# Side-chain swaps in a minibinder against a Parvimonas micra CHAP domain-containing protein

Target, a CHAP domain-containing protein from Parvimonas micra: MEPKEGKMGDFIGSDVADGAGVDGSRDINPVYGGDNSYPHGECTWGAKALAPWAGNYWGNGGEWANSARAAGFKVDQTPEVGAIASWDDGGYGHVAVVTAVKGNQIQVKESNYNGNRFIGNHRGGFFDPRYSQGKVSYIHPK

Starting minibinder, 79 residues: QRQARALRRFARRAQRKNAWQYADFRRLRERDPELAERQIARWEASNRAFLRRQFRRILGRDLSDAEFDRLLRELGLAD

The site consists mostly of loops. Binder helix 1 lies against target Pro39, Glu42, Tyr92 and Arg117, while helix 2 reaches target Tyr57, Asn60, the Gly90–Tyr92 loop and the helical residue Glu63. All structures and effects on binding described here come from computation, not from experiment.

## A14Y, F50S and Q54S

In the starting binder, Ala14 grazes target Tyr92, Phe50 rests against target Asn60, Gly91 and Tyr92, and Gln54 hydrogen-bonds to the backbone of target Gly90. Swapping all three is predicted to impair binding severely. No reliable pose emerges. Serine may be too short to keep these contacts and tyrosine too bulky, but the effects cannot be separated.

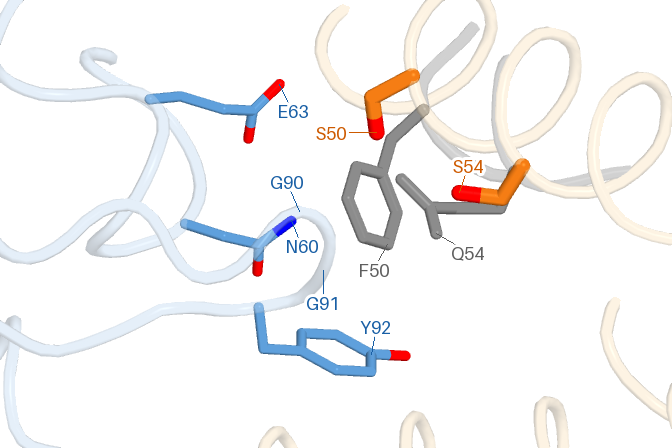
F50S and Q54S overlaid on the earlier pose, with old side chains gray, new ones orange, and target Asn60, Glu63, Gly90, Gly91 and Tyr92 blue. The close-ups each come from a single predicted structure, whose polar contacts are dashed; the description keeps to bonds found in a majority of the models.

## R57I

Binder Arg57, on helix 2, hydrogen-bonds to the backbone of target Gly90. The isoleucine design is inferior by the score. Ile57 only brushes Gly90, and its side chain cannot donate a hydrogen bond, which probably explains the loss.

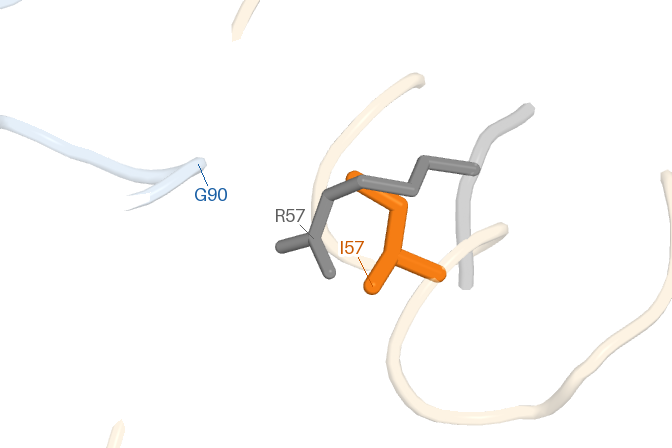
R57I beside target Gly90.

## F10Y, Q39N and R57K

Binder Phe10 lies against target Tyr92, while Gln39 and Arg57 hydrogen-bond to target Tyr57 and the Gly90 backbone, respectively. These conservative swaps are together predicted to be highly damaging. The binder cannot be placed with confidence, so contacts do not reveal which swap is responsible.

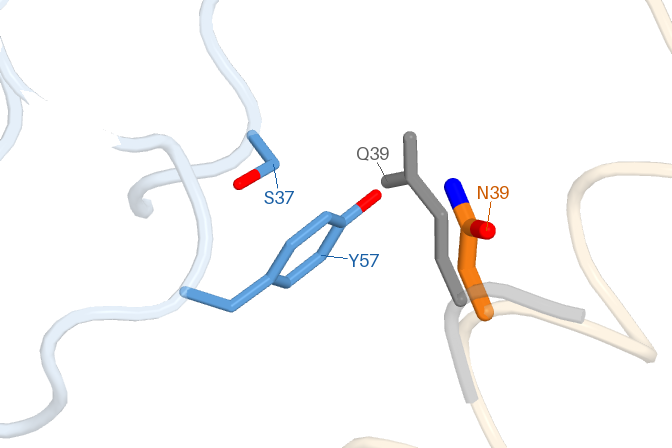
Q39N overlaid on the earlier pose, near target Ser37 and Tyr57.

## F10I

This swap replaces the binder's Phe10 ring, which meets target Tyr92, with a branched aliphatic side chain. The design is far inferior by the score and has no dependable pose. Hydrophobicity alone seems insufficient here, and the reach or flat shape of the ring may matter.

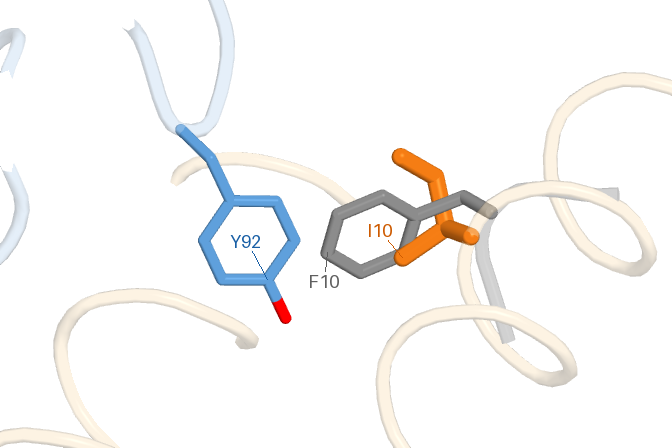
F10I on the earlier pose, beside target Tyr92.

## K17Y, W20F and R42G

Binder Lys17 forms a salt bridge with target Glu42 and leans on Tyr92. Binder Trp20 contacts target Glu42 and Arg117, and binder Arg42 contacts target Tyr57. The three swaps are predicted to impair binding greatly, and the pose is uncertain. Lost charge pairing, a smaller ring and a helix-weakening glycine could each contribute.

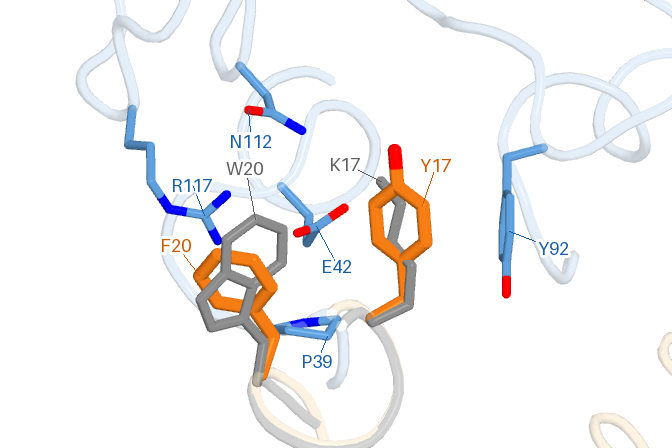
W20F and K17Y on the earlier pose, with target Pro39, Glu42, Tyr92 and Arg117.

## K17Y

Here binder Lys17, the partner of target Glu42 and Tyr92, changes alone. The swap is predicted to be severely damaging, again without a reliable pose. It thus suffices for a large loss, probably because tyrosine cannot form the salt bridge and fits poorly where a slender chain lay.

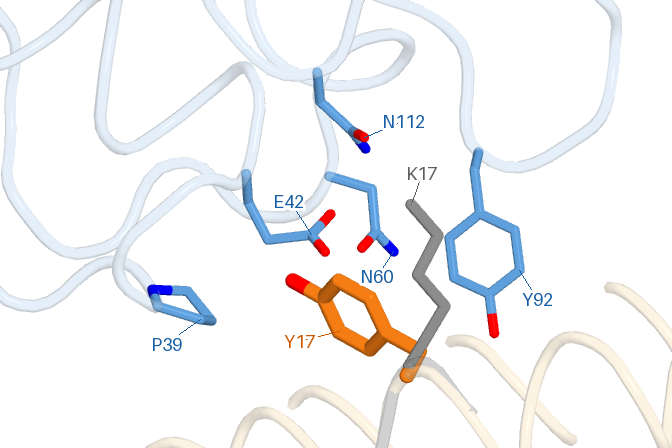
K17Y on the earlier pose, among target Pro39, Glu42, Asn60, Tyr92 and Asn112.

## L35K

Binder Leu35, on helix 2, has no persistent contact with the target. Lysine here is predicted to improve binding, and this becomes the best design so far. Lys35 lightly touches target Asp35. Attraction between opposite charges is a plausible reason, although no salt bridge is modelled.

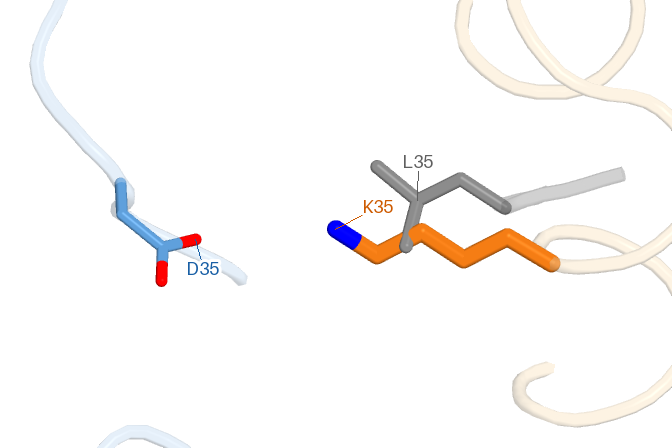
L35K near target Asp35.

## D24N

With L35K carried forward, this swap neutralizes binder Asp24, which sits against target Pro39 and hydrogen-bonds to the His40 backbone. It is predicted to be tolerated, with essentially no change, and is not kept. Asn24 still meets Pro39 but bonds to the backbone of target Ser37 instead, apparently an even trade.

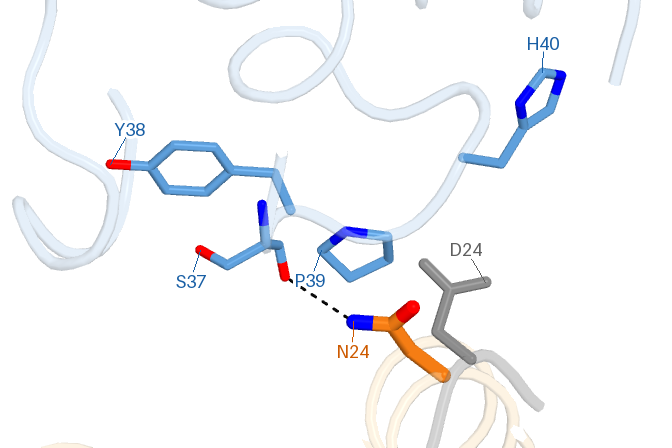
D24N with target Ser37, Tyr38, Pro39 and His40.

## R9K, K17R and Q39H

Binder Arg9 makes no lasting contact, Lys17 engages target Glu42 and Tyr92, and Gln39 both hydrogen-bonds to and rests on target Tyr57. The design is far inferior by the score. Lys9 stays free and Arg17 keeps the salt bridge, but His39 contacts target Ser37 in place of Tyr57. Losing Tyr57 may matter, as may a poorer fit of arginine against Glu42.

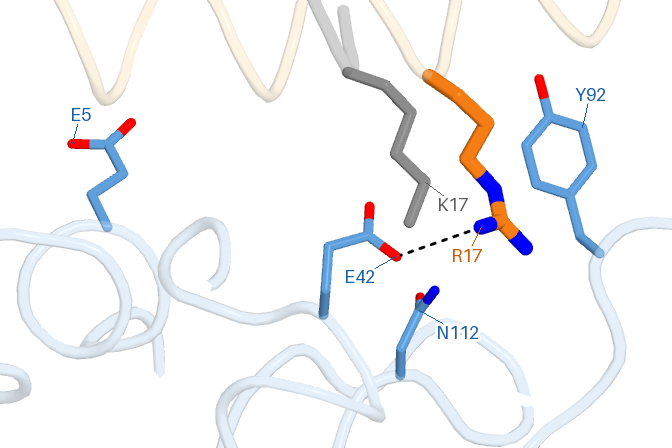
K17R among target Glu5, Glu42, Tyr92 and Asn112.

## R13K, D24N and R53Q

Binder Arg13 lies along target Tyr92, Asp24 meets target Pro39 and His40, and Arg53 forms a salt bridge with target Glu63. The combination is predicted to impair binding sharply and yields no trustworthy pose. Since D24N alone is neutral, suspicion falls on the shorter chain at position 13 or the missing charge at 53.

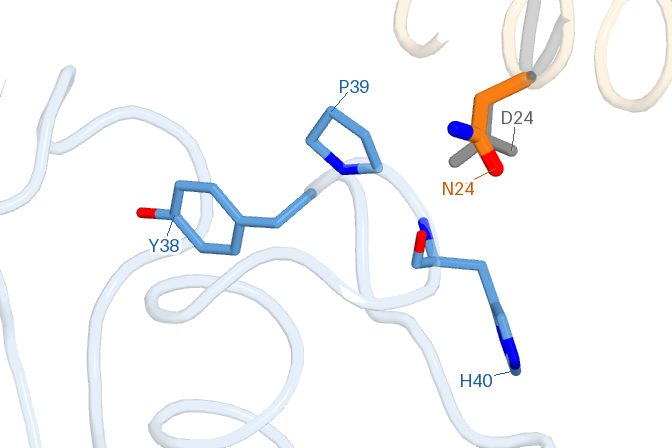
D24N overlaid on the earlier pose, beside target Tyr38, Pro39 and His40.

## D24N, Q39V and A45R

Binder Asp24 contacts target Pro39 and His40, Gln39 bonds to target Tyr57, and Ala45 has no regular target partner. These swaps are predicted to be highly advantageous, and all three join L35K in the best design so far.

Asn24 again bonds to the target Ser37 backbone and touches Pro39. Val39 sits against Tyr57 without a hydrogen bond, and Arg45 makes no stable contact. Binder Lys17 loses its packing against target Glu42 but keeps the salt bridge. Nonpolar valine may suit the tyrosine ring, and arginine may add long-range attraction, but neither swap is tested alone.

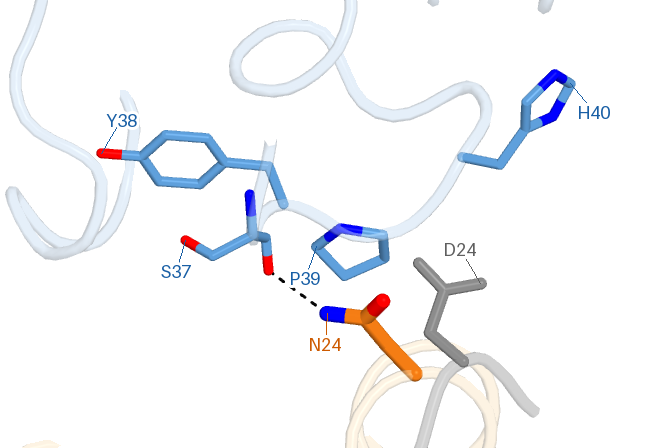
D24N alongside target Ser37, Tyr38, Pro39 and His40.

## R13M, N24F and R53A

Binder Arg13 contacts target Tyr92, Asn24 bonds to the target Ser37 backbone, and Arg53 pairs with target Glu63. By the score, this design is far inferior. Met13 still meets Tyr92, and Phe24 rests on target Ser37 and Pro39, but the hydrogen bond and salt bridge are gone. Packing apparently does not make up for these polar links.

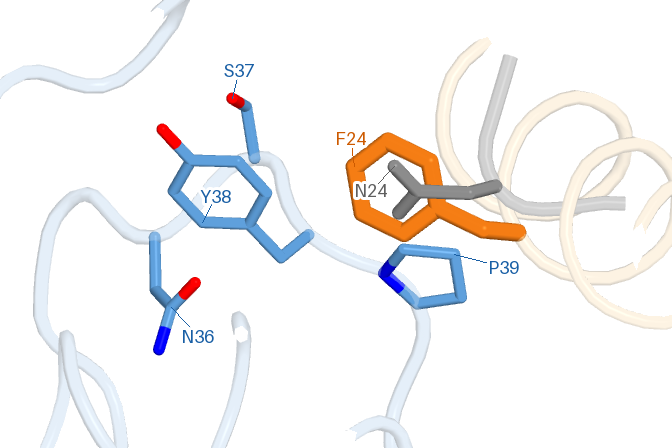
N24F with target Asn36, Ser37, Tyr38 and Pro39.

## F50G

In the best design so far, binder Phe50 covers target Gly91 and Tyr92. Removing its side chain is predicted to be very damaging, and no reliable pose remains. The ring probably supplies important packing against this loop, though glycine could also loosen helix 2.

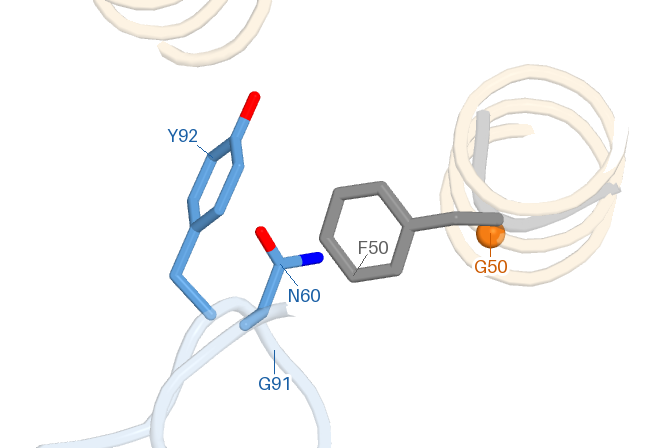
F50G on the earlier pose, facing target Asn60, Gly91 and Tyr92.

## A14F

Binder Ala14, on helix 1, makes only glancing contact with target Tyr92. Phenylalanine is predicted to impair binding greatly. The pose is unresolved, but a ring here would plausibly crowd the space that Tyr92 occupies between the binder's side chains.

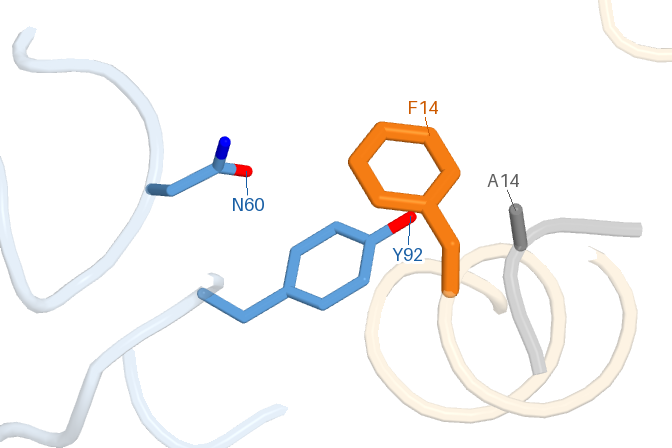
A14F on the earlier pose, near target Asn60 and Tyr92.

## Q21L, R53A and R57K

Binder Gln21 rests on target Pro39, Arg53 pairs with target Glu63, and Arg57 bonds to the target Gly90 backbone. The resulting design is far inferior by the score. Leu21 and Lys57 preserve their contacts, but the Glu63 salt bridge disappears, the binder shifts, and its Asn24 loses the bond to target Ser37. R53A is a likely contributor, though it is not isolated.

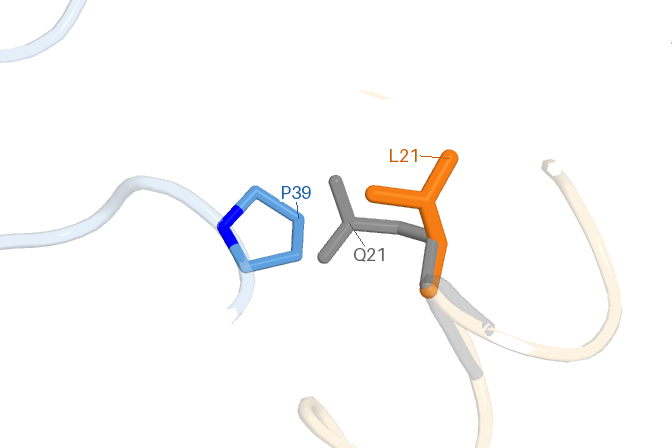
Q21L beside target Pro39, with the old binder overlaid on the new pose.

## F50A

This swap trims binder Phe50, which lies over target Gly91 and Tyr92, to a methyl side chain. It is predicted to be severely damaging and leaves the binder's placement uncertain. Because alanine favors helices, the missing ring explains both this result and F50G better than backbone flexibility does.

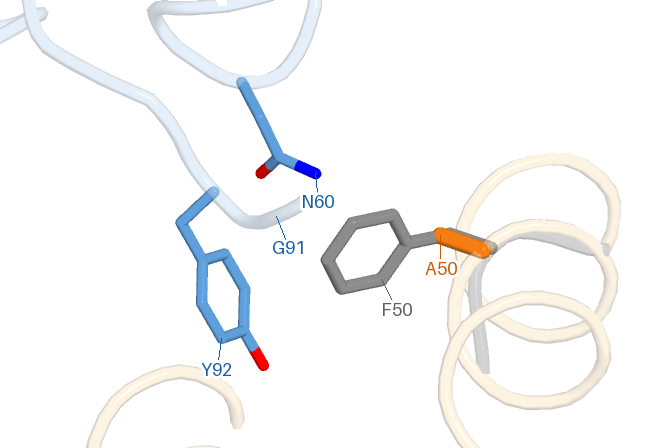
F50A on the earlier pose, with target Asn60, Gly91 and Tyr92.

## N24F, K35E and L51Y

Binder Asn24 contacts target Ser37 and Pro39, Lys35 now grazes target Tyr57, and Leu51 grazes target Tyr92. Together the swaps are predicted to impair binding heavily. Phe24 lies against target Asn36 and Ser37 without the hydrogen bond, while Glu35 and Tyr51 make no lasting contact. Binder Lys17 gains packing against target Glu42, as does Trp20 against target Pro39 and His40. The lost bond, or repulsion between Glu35 and target Asp35, may outweigh these gains.

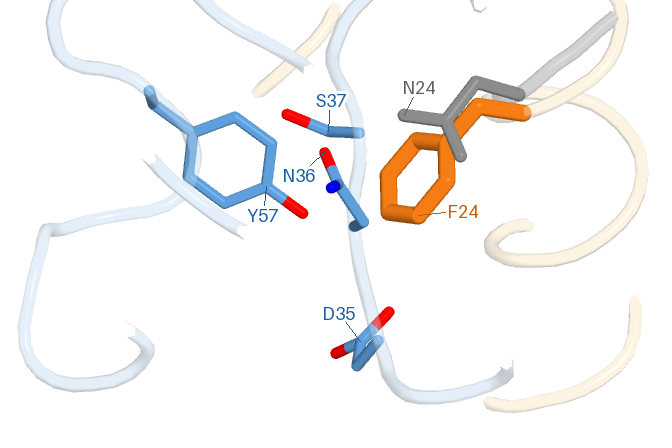
N24F near target Asp35, Asn36, Ser37 and Tyr57, with the old binder overlaid on the new pose.

## A14W

Tryptophan replaces binder Ala14, which just reaches target Tyr92. The design is far inferior by the score and lacks a dependable pose. As with phenylalanine, and the tyrosine tried in combination, the likely problem is too little room for a ring.

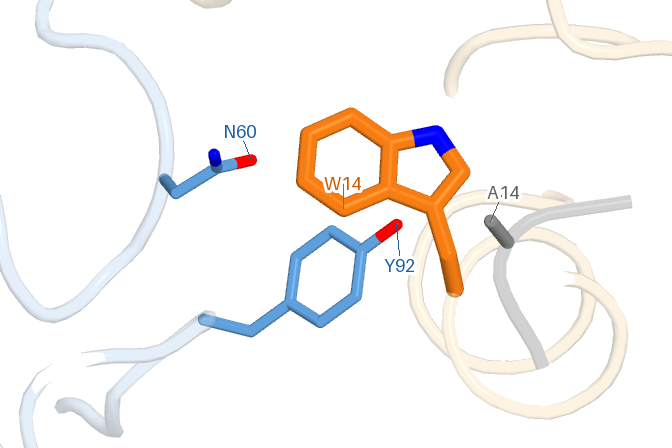
A14W on the earlier pose, beside target Asn60 and Tyr92.

## The final design: D24N, L35K, Q39V and A45R

Best design overall: QRQARALRRFARRAQRKNAWQYANFRRLRERDPEKAERVIARWERSNRAFLRRQFRRILGRDLSDAEFDRLLRELGLAD

This design is far superior to the start by the score, and its interface is predicted with confidence.

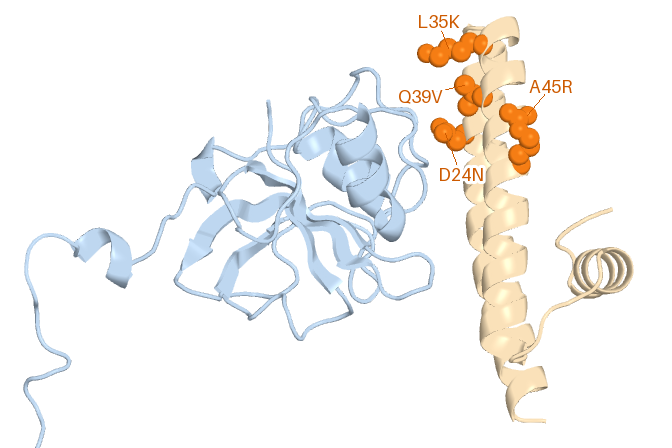
The final complex, with the target pale blue, the binder pale orange and side chains that differ from the start as orange spheres.

## What this target wants from a binder

The predictions favor a binder that surrounds target Tyr92 with Phe10, Arg13, Lys17 and Phe50. Single swaps support phenylalanine at binder positions 10 and 50, a small residue at 14, lysine at 17 to pair with target Glu42, and a hydrogen-bond donor such as Arg57 for the target Gly90 backbone. Binder Arg53, paired with target Glu63, also appears valuable, though it changes only in combinations. The same caveat applies to binder Trp20, Gln21 and Gln54.

Elsewhere, the predictions favor lysine at binder position 35 and accept aspartate or asparagine at 24, where either bonds to the target backbone. Binder Val39, against target Tyr57, is favored as part of a set with Asn24 and Arg45. The predictions argue against aromatic bulk at binder positions 14 and 17, removing the rings at 10 and 50, and giving up the polar links at 24, 53 and 57.